The target is the quinol monooxygenase YgiN from Pseudomonadota.

Target sequence: MSSSSQSLTAASAQGKKAQALNHGLLVTLDAKAGKQDQVATLLSNALNAAARESGTVTWYAYRITDTKFGIFDTFVDEHSRHAHLQGDIARALEQVGADVLDGAPQIQPISIVAAKI

Starting minibinder sequence: SLSFLVKEYLKDPLEAAFGAMFYIDELVEAEDPEDIEFAIRVFEKALEYFRKKGGMEWEIKKAEKNLEKLRRKRQ

Here is the predicted structure of the unmutated complex.
């Protein structure tokens, strides 16, 4: 007789998702014309920094159009989100981003209502 | 490993800068002589970008420190 069939109650799923993925960021990046491949390369390299961030739970960099990109990431808590915004990825976007991005990144803090991983 | 990414870094100072900003540990911890020489070239190429751009004194000092470490390994 398996007790695991009772482990996925509404309360258990609700509590786990709310605590593990409560905080996120939604970022939009517009590449300068002709610099879109360098933006893709920047984001590919940035994965290594995201992987080292213990408070960053998920991190997805994606392409919307040839020149429009985004980042969706989630954090264990607000402190971890703040630390990420002070980290290597944010620094690189601030410093080298001006050479490849058309304007500043659009950054939107978000609260995660529901998630499945 | 990221050998395919390492090869791309030498084509453009900006891409070398990505390596020097995001793969510091992997580059500085190189122990094979060929990898040490490659890491040195990545930091040298990245410094071209950092110095030209301006406002990157922290990145310059960090890259120079790592470059010094790598050059000592070459002995």
């Amino acid at each position: 007789m398996s007790s695991s069939s009772q482990s996925l109650t509404a309360a258990s799923a609700q509590g786990k998702k709310a605590q593990a993925l409560n905080h996120g960021l939604l970022v939009t990046l517009d590449a300068k014309a002709g610099k879109q491949d360098q933006v893709a390369t920047l984001l590919s390299n940035a994965l290594n920094a995201a992987a080292r961030e213990s408070g960053t739970v998920t991190w997805y960099a994606y392409r919307i159009t040839d020149t429009k990109f985004g980042i969706f990431d989630t954090f264990v808590d607000e402190h971890s989100r703040h630390a990420h915004l002070q980290g290597d990825i944010a620094r690189a976007l601030e410093q080298v981003g001006a050479d490849v991005l058309d304007g500043a990144p659009q950054i939107q803090p978000i609260s995660i209502v529901a998630a499945k991983i | 490993s990221l050998s395919f990414l390492v090869k791309e870094y030498l084509k453009d100072p900006l891409e070398a800068a990505f390596g020097a900003m995001f793969y510091i540990d992997e580059l500085v911890e190189a122990e094979d002589p060929e990898d040490i020489e490659f890491a040195i070239r990545v930091f040298e190429k990245a410094l071209e970008y950092f110095r030209k751009k301006g406002g990157m004194e922290w990145e310059i000092k960090k890259a120079e420190k790592n470059l010094e470490k790598l050059r000592r390994k070459r002995q």

Every structure and outcome described here came from a prediction model, and no binding was measured.

## Trial 1: position 18

The first edit was Phe18 to Ile, in the binder's second helix, where the ring had rested against the target's Thr41, Leu42 and Asn45. The change was expected to enhance affinity, and this design became the template. Ile18 kept Leu42 and Asn45 and exchanged Thr41 for Val96, while the backbone of binder Gly55 gained a hydrogen bond to target Arg91. A compact, branched side chain may have sat better between the target's helices.

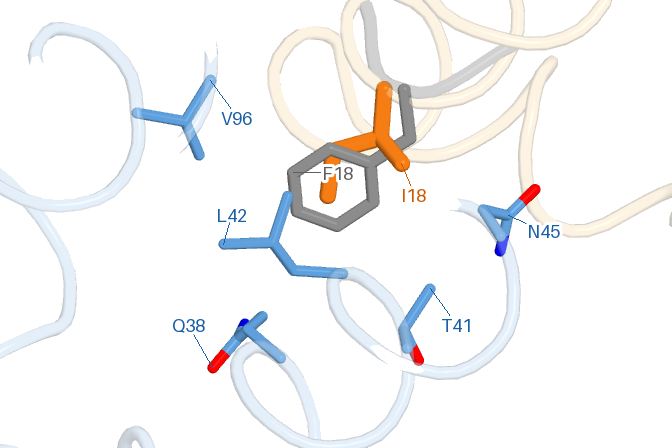
Phe18 to Ile beside target Thr41, Leu42, Asn45 and Val96, with the old side chain gray, the new one orange and target residues blue. Throughout, dashed lines are the polar contacts of just the one model drawn; the text counts only contacts that most of the models share.

## Trial 2: positions 21 and 55

Met21 to His, in the second helix, was paired with Gly55 to Trp, in a loop. The methionine had touched target Ala92, and the glycine had bonded to target Arg91. A large reduction in affinity was expected. The binder could not be placed with confidence, so its contacts were unknown. Either a polar ring at a nonpolar contact or bulk in the loop could have been responsible.

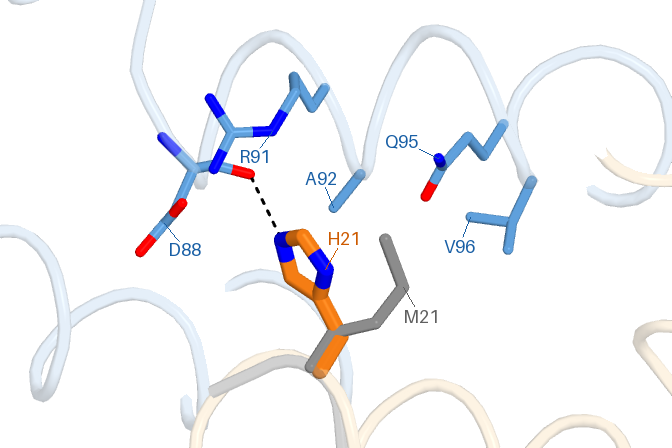
Met21 to His near target Arg91, Ala92 and Val96.

## Trial 3: positions 14 and 15

Two second-helix neighbours changed, Leu14 to Pro and Glu15 to Phe. The leucine had lain against the target's Gln38 and Val96, while the glutamate only grazed Gln38 and Thr41. Together the edits were expected to reduce affinity sharply. Phe15 settled against Gln38 and Thr41, but Pro14 kept just a faint contact with Val96. Proline, which can distort a helix, was the likelier cause, though it was not tested alone.

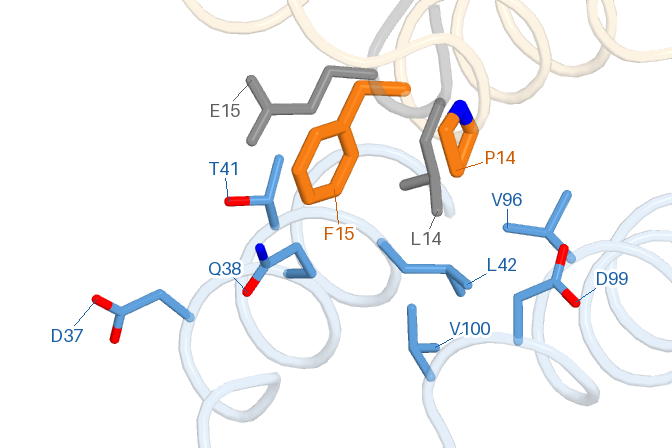
Leu14 to Pro and Glu15 to Phe near target Gln38, Thr41 and Val96.

## Trial 4: position 56

Met56 to Leu altered a loop residue that leaned on the target's Gln95. Expected affinity fell steeply. Leu56 hardly reached Gln95, and binder Ile18, Lys53 and Gly55 each lost a contact. Methionine's flexible, unbranched chain probably fitted this spot in a way that branched leucine could not.

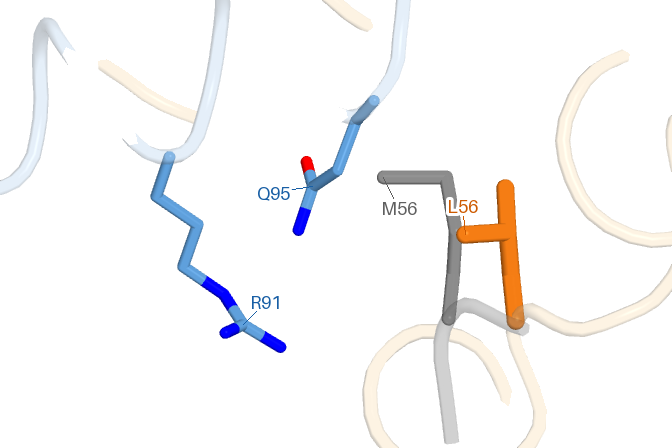
Met56 to Leu beside target Arg91 and Gln95.

## Trial 5: position 23

Tyr23 to Ile replaced a second-helix ring that covered the target's Asn45 and Asn48. This was expected to reduce affinity. Ile23 touched only Asn48, and binder Phe22 and Glu26 lost their hydrogen bonds to that residue. A purely nonpolar, branched side chain may have been a poor partner for this polar patch.

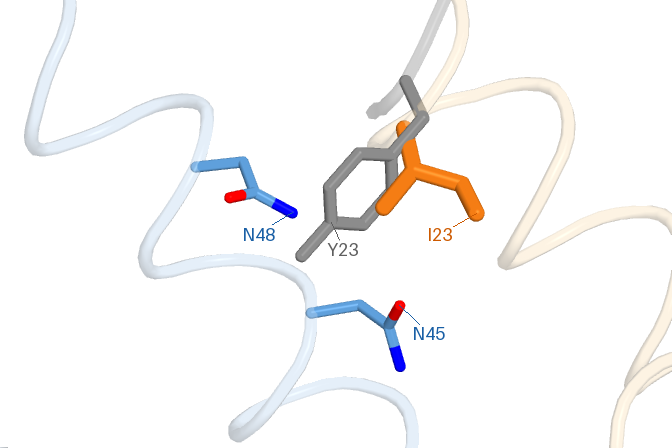
Tyr23 to Ile beside target Asn45 and Asn48.

## Trial 6: positions 18 and 26

Ile18 to Val and Glu26 to Thr both shortened second-helix side chains. The isoleucine had touched the target's Leu42, Asn45 and Val96, and the glutamate had made a hydrogen bond to Asn48 and a salt bridge with Arg52. Reduced affinity was expected. Val18 kept the same partners, whereas Thr26 held none. That pointed to the lost polar bonds, although looser packing by valine could also have contributed.

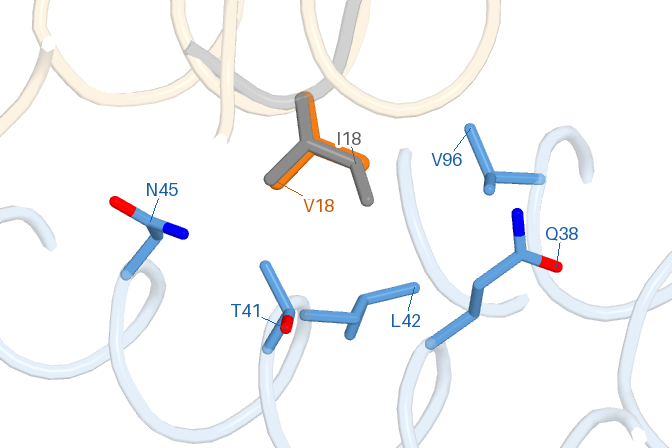
Ile18 to Val among target Leu42, Asn45 and Val96.

## Trial 7: positions 15 and 23

Glu15 to Tyr came with Tyr23 to Gln. The glutamate had only brushed the target's Gln38 and Thr41, and the tyrosine had lain across Asn45 and Asn48. The pair was expected to enhance affinity and was carried into the template. Tyr15 rested against Gln38 and Thr41, and the backbone of Gln23 formed hydrogen bonds to Asn48 and Arg52. Binder Tyr9 and Ile24 gained packing, while Glu26 lost its bond to target Asn48. Broader coverage by the new ring and a closer backbone approach were both plausible reasons.

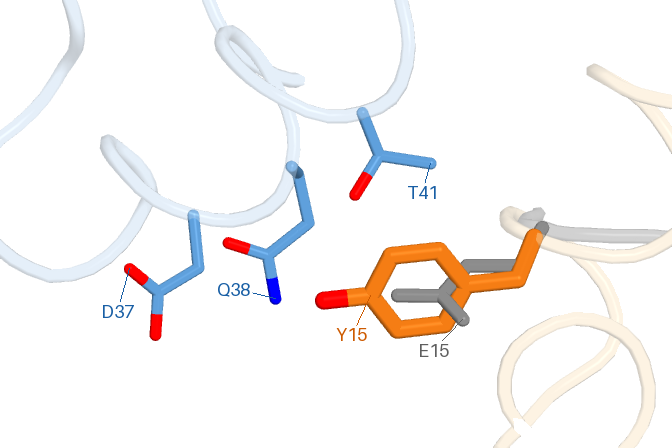
Glu15 to Tyr beside target Asp37, Gln38 and Thr41.

## Trial 8: positions 8 and 22

This trial combined Glu8 to Ser, in the first helix, with Phe22 to Tyr, in the second. Glu8 had no lasting contact, but Phe22 sat among the target's Leu42, Asn45, Ala46, Ala49, Asp88, Ile89 and Ala92. The result was an expected reduction in affinity. Ser8 stayed clear of the target. Tyr22 bonded to the Leu42 backbone but lost Ala49, Asp88 and a backbone bond to Asn48, suggesting that the hydroxyl shifted the ring in a snug, largely nonpolar pocket.

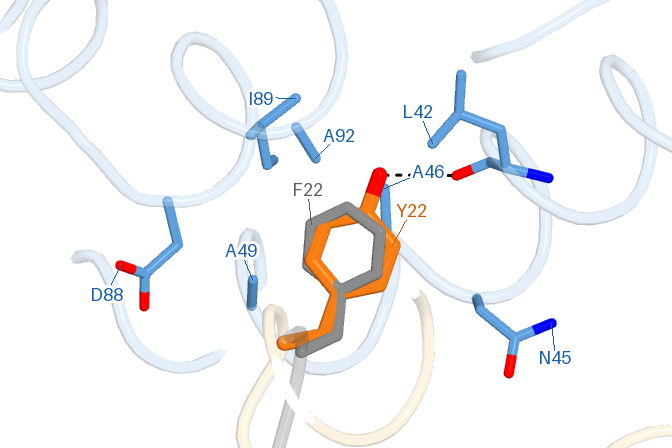
Phe22 to Tyr among target Leu42, Ala46, Ala49, Ile89 and Ala92.

## Trial 9: positions 23 and 56

Gln23 to Phe was made alongside Met56 to Leu. The glutamine's backbone had bonded to the target's Asn48 and Arg52, and the methionine had touched Gln95. These edits were expected to reduce affinity greatly. Phe23 lay against Asn45 and Asn48 without the backbone bonds, and binder Ile24 lost its packing. Leu56 still met Gln95, but its earlier showing alone meant that the drop could not be pinned on Phe23.

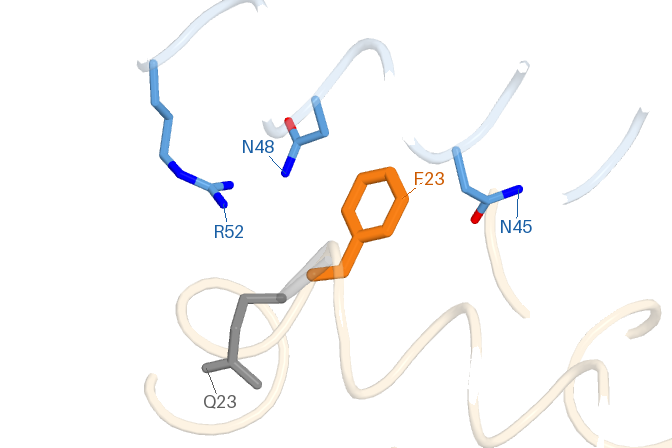
Gln23 to Phe near target Asn45, Asn48 and Arg52.

## Trial 10: positions 10 and 56

Leu10 to Gln, at a first-helix site with no stable target contact, accompanied Met56 to Leu, next to target Gln95. Affinity was expected to be much reduced. Gln10 found no partner, Leu56 retained Gln95, and binder Tyr9 lost its packing against target Asn45. Leucine at 56 was common to three steep declines, so merely touching Gln95 seemed insufficient.

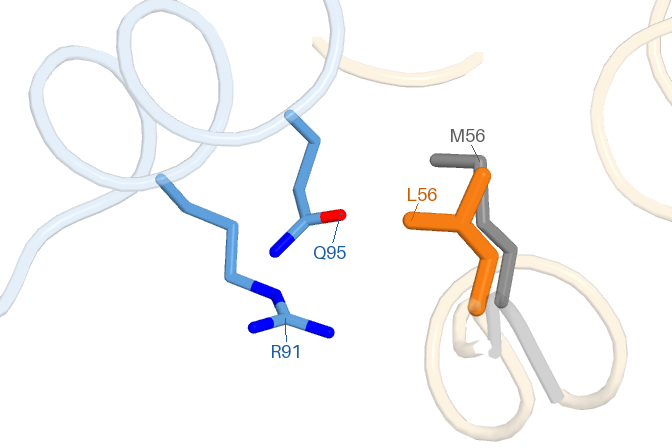
Met56 to Leu near target Arg91 and Gln95.

## Trial 11: positions 9 and 24

The edits were Tyr9 to Glu, in the first helix, and Ile24 to Phe, in the second. The tyrosine had touched and hydrogen-bonded to the target's Asn45, and the isoleucine had met Asn45 and Asn48. Enhanced affinity was expected, and the template took on both edits. Neither new residue held a target contact. Elsewhere, binder Glu26 showed a salt bridge with target Arg52 and binder Tyr49 reached target Val96, while binder Leu14 and Phe22 each lost a contact. The benefit was probably indirect, perhaps through a shift in how the binder sat.

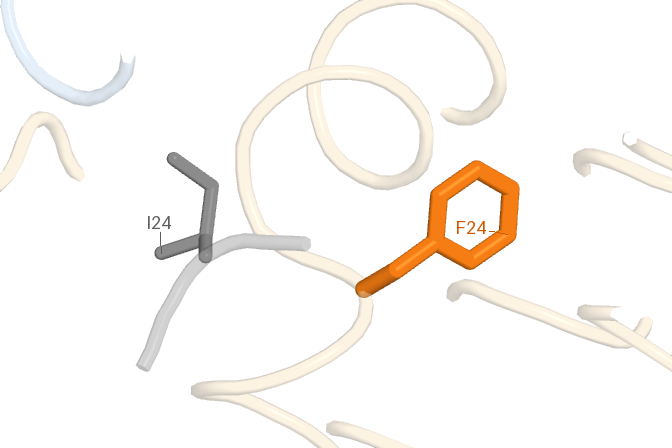
Ile24 to Phe, with the old binder overlaid on the new pose and no target residue near enough to draw.

## Trial 12: position 3

Ser3 to His changed a loop residue near the binder's N-terminus that had no regular partner on the target. Expected affinity was essentially unchanged, and the template stayed as it was. His3 reached target Asn48, but this peripheral contact apparently added little.

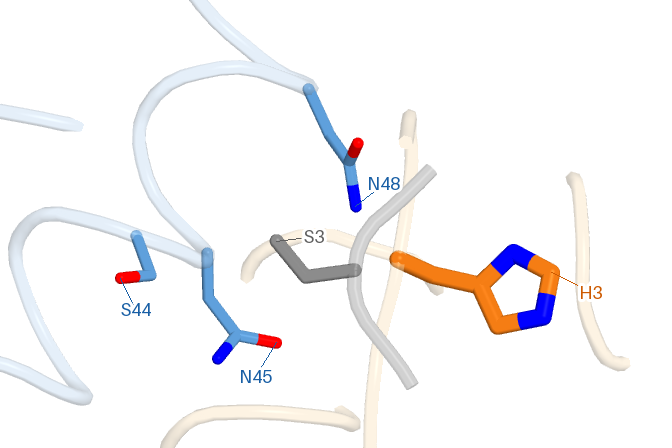
Ser3 to His near target Ser44, Asn45 and Asn48.

## Trial 13: positions 3 and 59

Ser3 to Asn was joined by Glu59 to Tyr, in the fourth helix. The serine had stood free of the target, while the glutamate formed a salt bridge with its Arg91. The combination was expected to reduce affinity substantially. Asn3 made no contact, and Tyr59 lay against Arg91 with no charge to offer. The missing salt bridge was the likeliest cause, though binder Ile18, Met21 and Phe22 also each lost a contact.

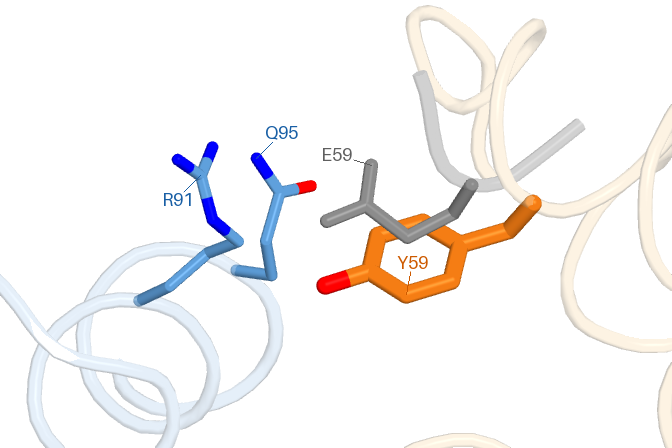
Glu59 to Tyr beside target Arg91 and Gln95.

## Trial 14: positions 14 and 26

Leu14 to Phe and Glu26 to Pro fell toward opposite ends of the second helix. The leucine had touched target Gln38, and the glutamate had paired with target Arg52. A steep loss of affinity was expected. Phe14 extended to the target's Val96 and Val100, but binder Ile18 lost Val96, and Pro26 engaged nothing. Crowding by the ring, the broken salt bridge or helix strain from proline could each have mattered.

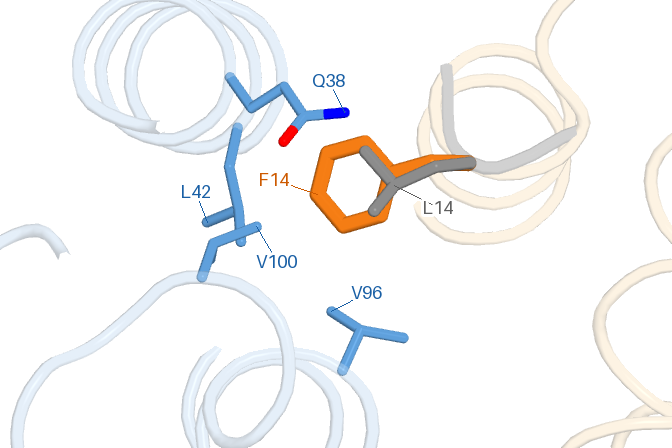
Leu14 to Phe among target Gln38, Leu42, Val96 and Val100.

## Trial 15: positions 26 and 55

Glu26 to Tyr was tried with Gly55 to Glu. The glutamate had formed the salt bridge with target Arg52, and the glycine's backbone had bonded to target Arg91. The two were expected to reduce affinity. Tyr26 only skimmed Arg52, and Glu55 scarcely met Arg91 or Gln95. Both arginines thus lost a bond, and the new negative charge apparently did not compensate.

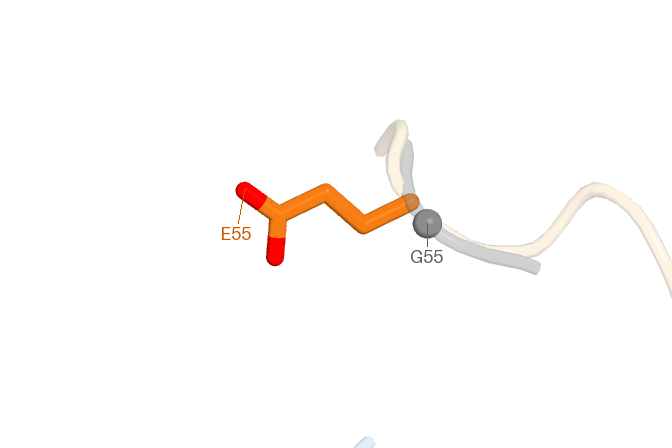
Gly55 to Glu, with no target residue close enough to be shown.

## Trial 16: position 2

Leu2 to Tyr altered an N-terminal loop residue that had not engaged the target. No appreciable change in affinity was expected, and the edit was not kept. Tyr2 also stayed off the target, and a new contact between binder Phe4 and target Asn45 seemed to count for little.

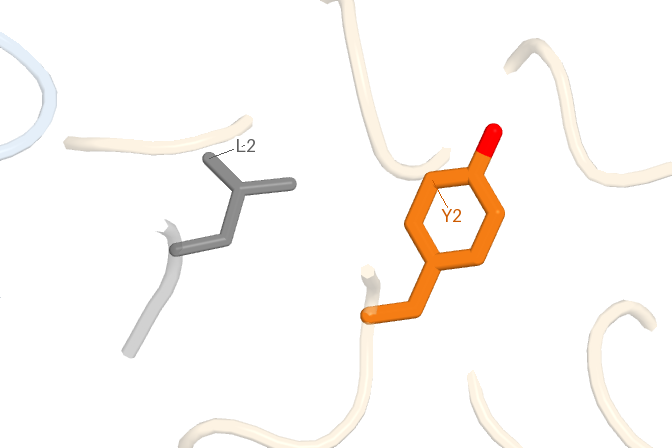
Leu2 to Tyr, with the old binder superimposed on the new pose and no target residue within drawing range.

## Trial 17: position 18

Ile18 to Phe restored the starting residue where isoleucine now touched the target's Thr41, Leu42, Asn45 and Val96. This reversal was expected to reduce affinity markedly. Phe18 reached the same partners, but binder Phe22 lost target Ala49 and binder Gly55 lost its bond to target Arg91, despite gains at binder Phe4 and Gln23. As in the first trial, the bulkier ring appeared to unsettle contacts elsewhere.

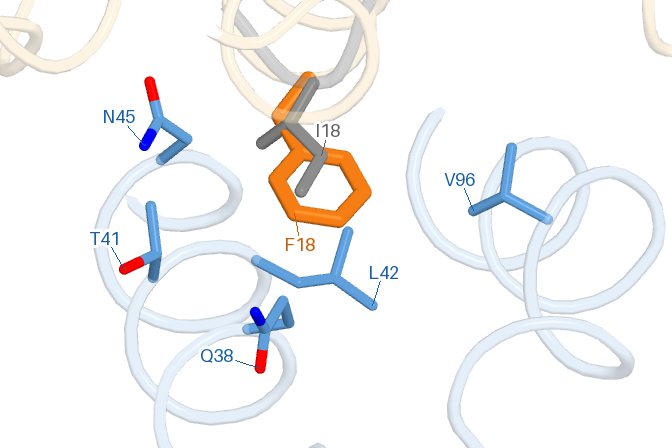
Ile18 to Phe beside target Thr41, Leu42, Asn45 and Val96.

## Trial 18: position 56

Met56 to Tyr put a ring at the loop position resting on target Gln95. Expected affinity dropped considerably. Tyr56 kept that contact and binder Gly55 gained a bond to Gln95, but binder Lys53 lost its bond to the Gln95 backbone. Binder Tyr49 also lost target Val96, and binder Met21 exchanged Arg91 for Val96. Like leucine, tyrosine probably lacked the slender, adaptable shape this site needed.

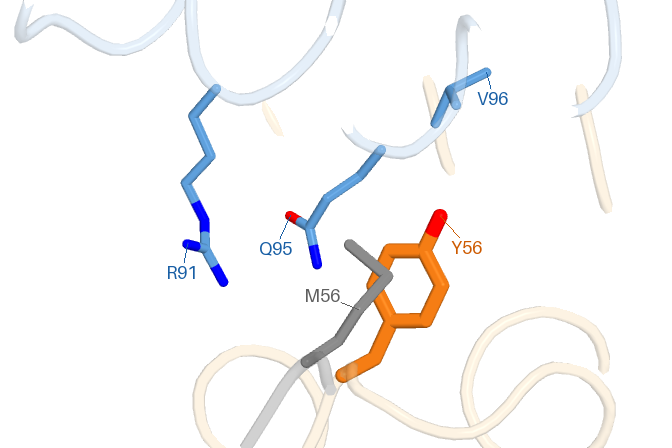
Met56 to Tyr near target Arg91, Gln95 and Val96.

## The resulting design

The best design was the template from trial 11, carrying Tyr9 to Glu, Glu15 to Tyr, Phe18 to Ile, Tyr23 to Gln and Ile24 to Phe. Its interface was predicted with confidence, and it was expected to have much higher affinity than the starting design.

Final sequence: SLSFLVKEELKDPLYAAIGAMFQFDELVEAEDPEDIEFAIRVFEKALEYFRKKGGMEWEIKKAEKNLEKLRRKRQ

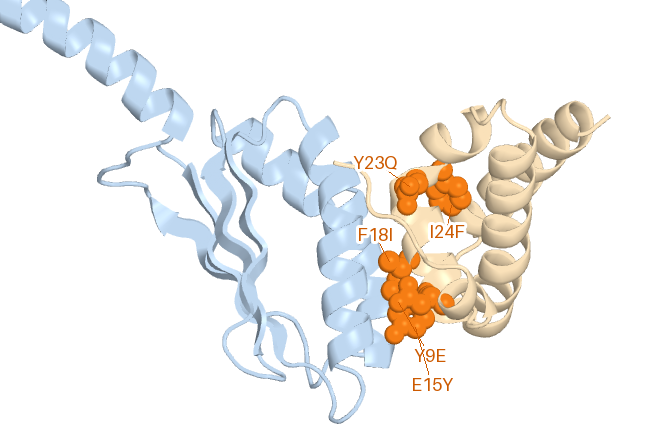
The final complex, with the target pale blue, the binder pale orange and side chains that differ from the start as orange spheres.

## What the predictions favored

The predictions favored a closely fitted nonpolar core on the binder's second helix. Phe22 filled the pocket around the target's Leu42, Ala46, Ala49, Ile89 and Ala92, with binder Met21 alongside and compact Ile18 spanning target Leu42 and Val96. Binder Leu14 and Tyr15 covered target Gln38, and Tyr15 also reached Thr41.

Around that core, the favored design matched the target's charges, pairing binder Glu26 with Arg52, Glu59 with Arg91 and Lys53 with Asp99. Binder Tyr49 also bonded to target Asp99, although neither it nor Lys53 was varied. The loop did best with Gly55 bonding to target Arg91 and flexible Met56 against target Gln95.

Single edits argued against Phe at binder position 18, Ile at 23, and Leu or Tyr at 56. Paired edits argued less directly against Tyr at 22, proline in the second helix, replacing Gly55 and removing either arginine-facing glutamate. Extra contacts at the N-terminus brought no predicted gain, and the model favored a good fit over simply touching more of the target.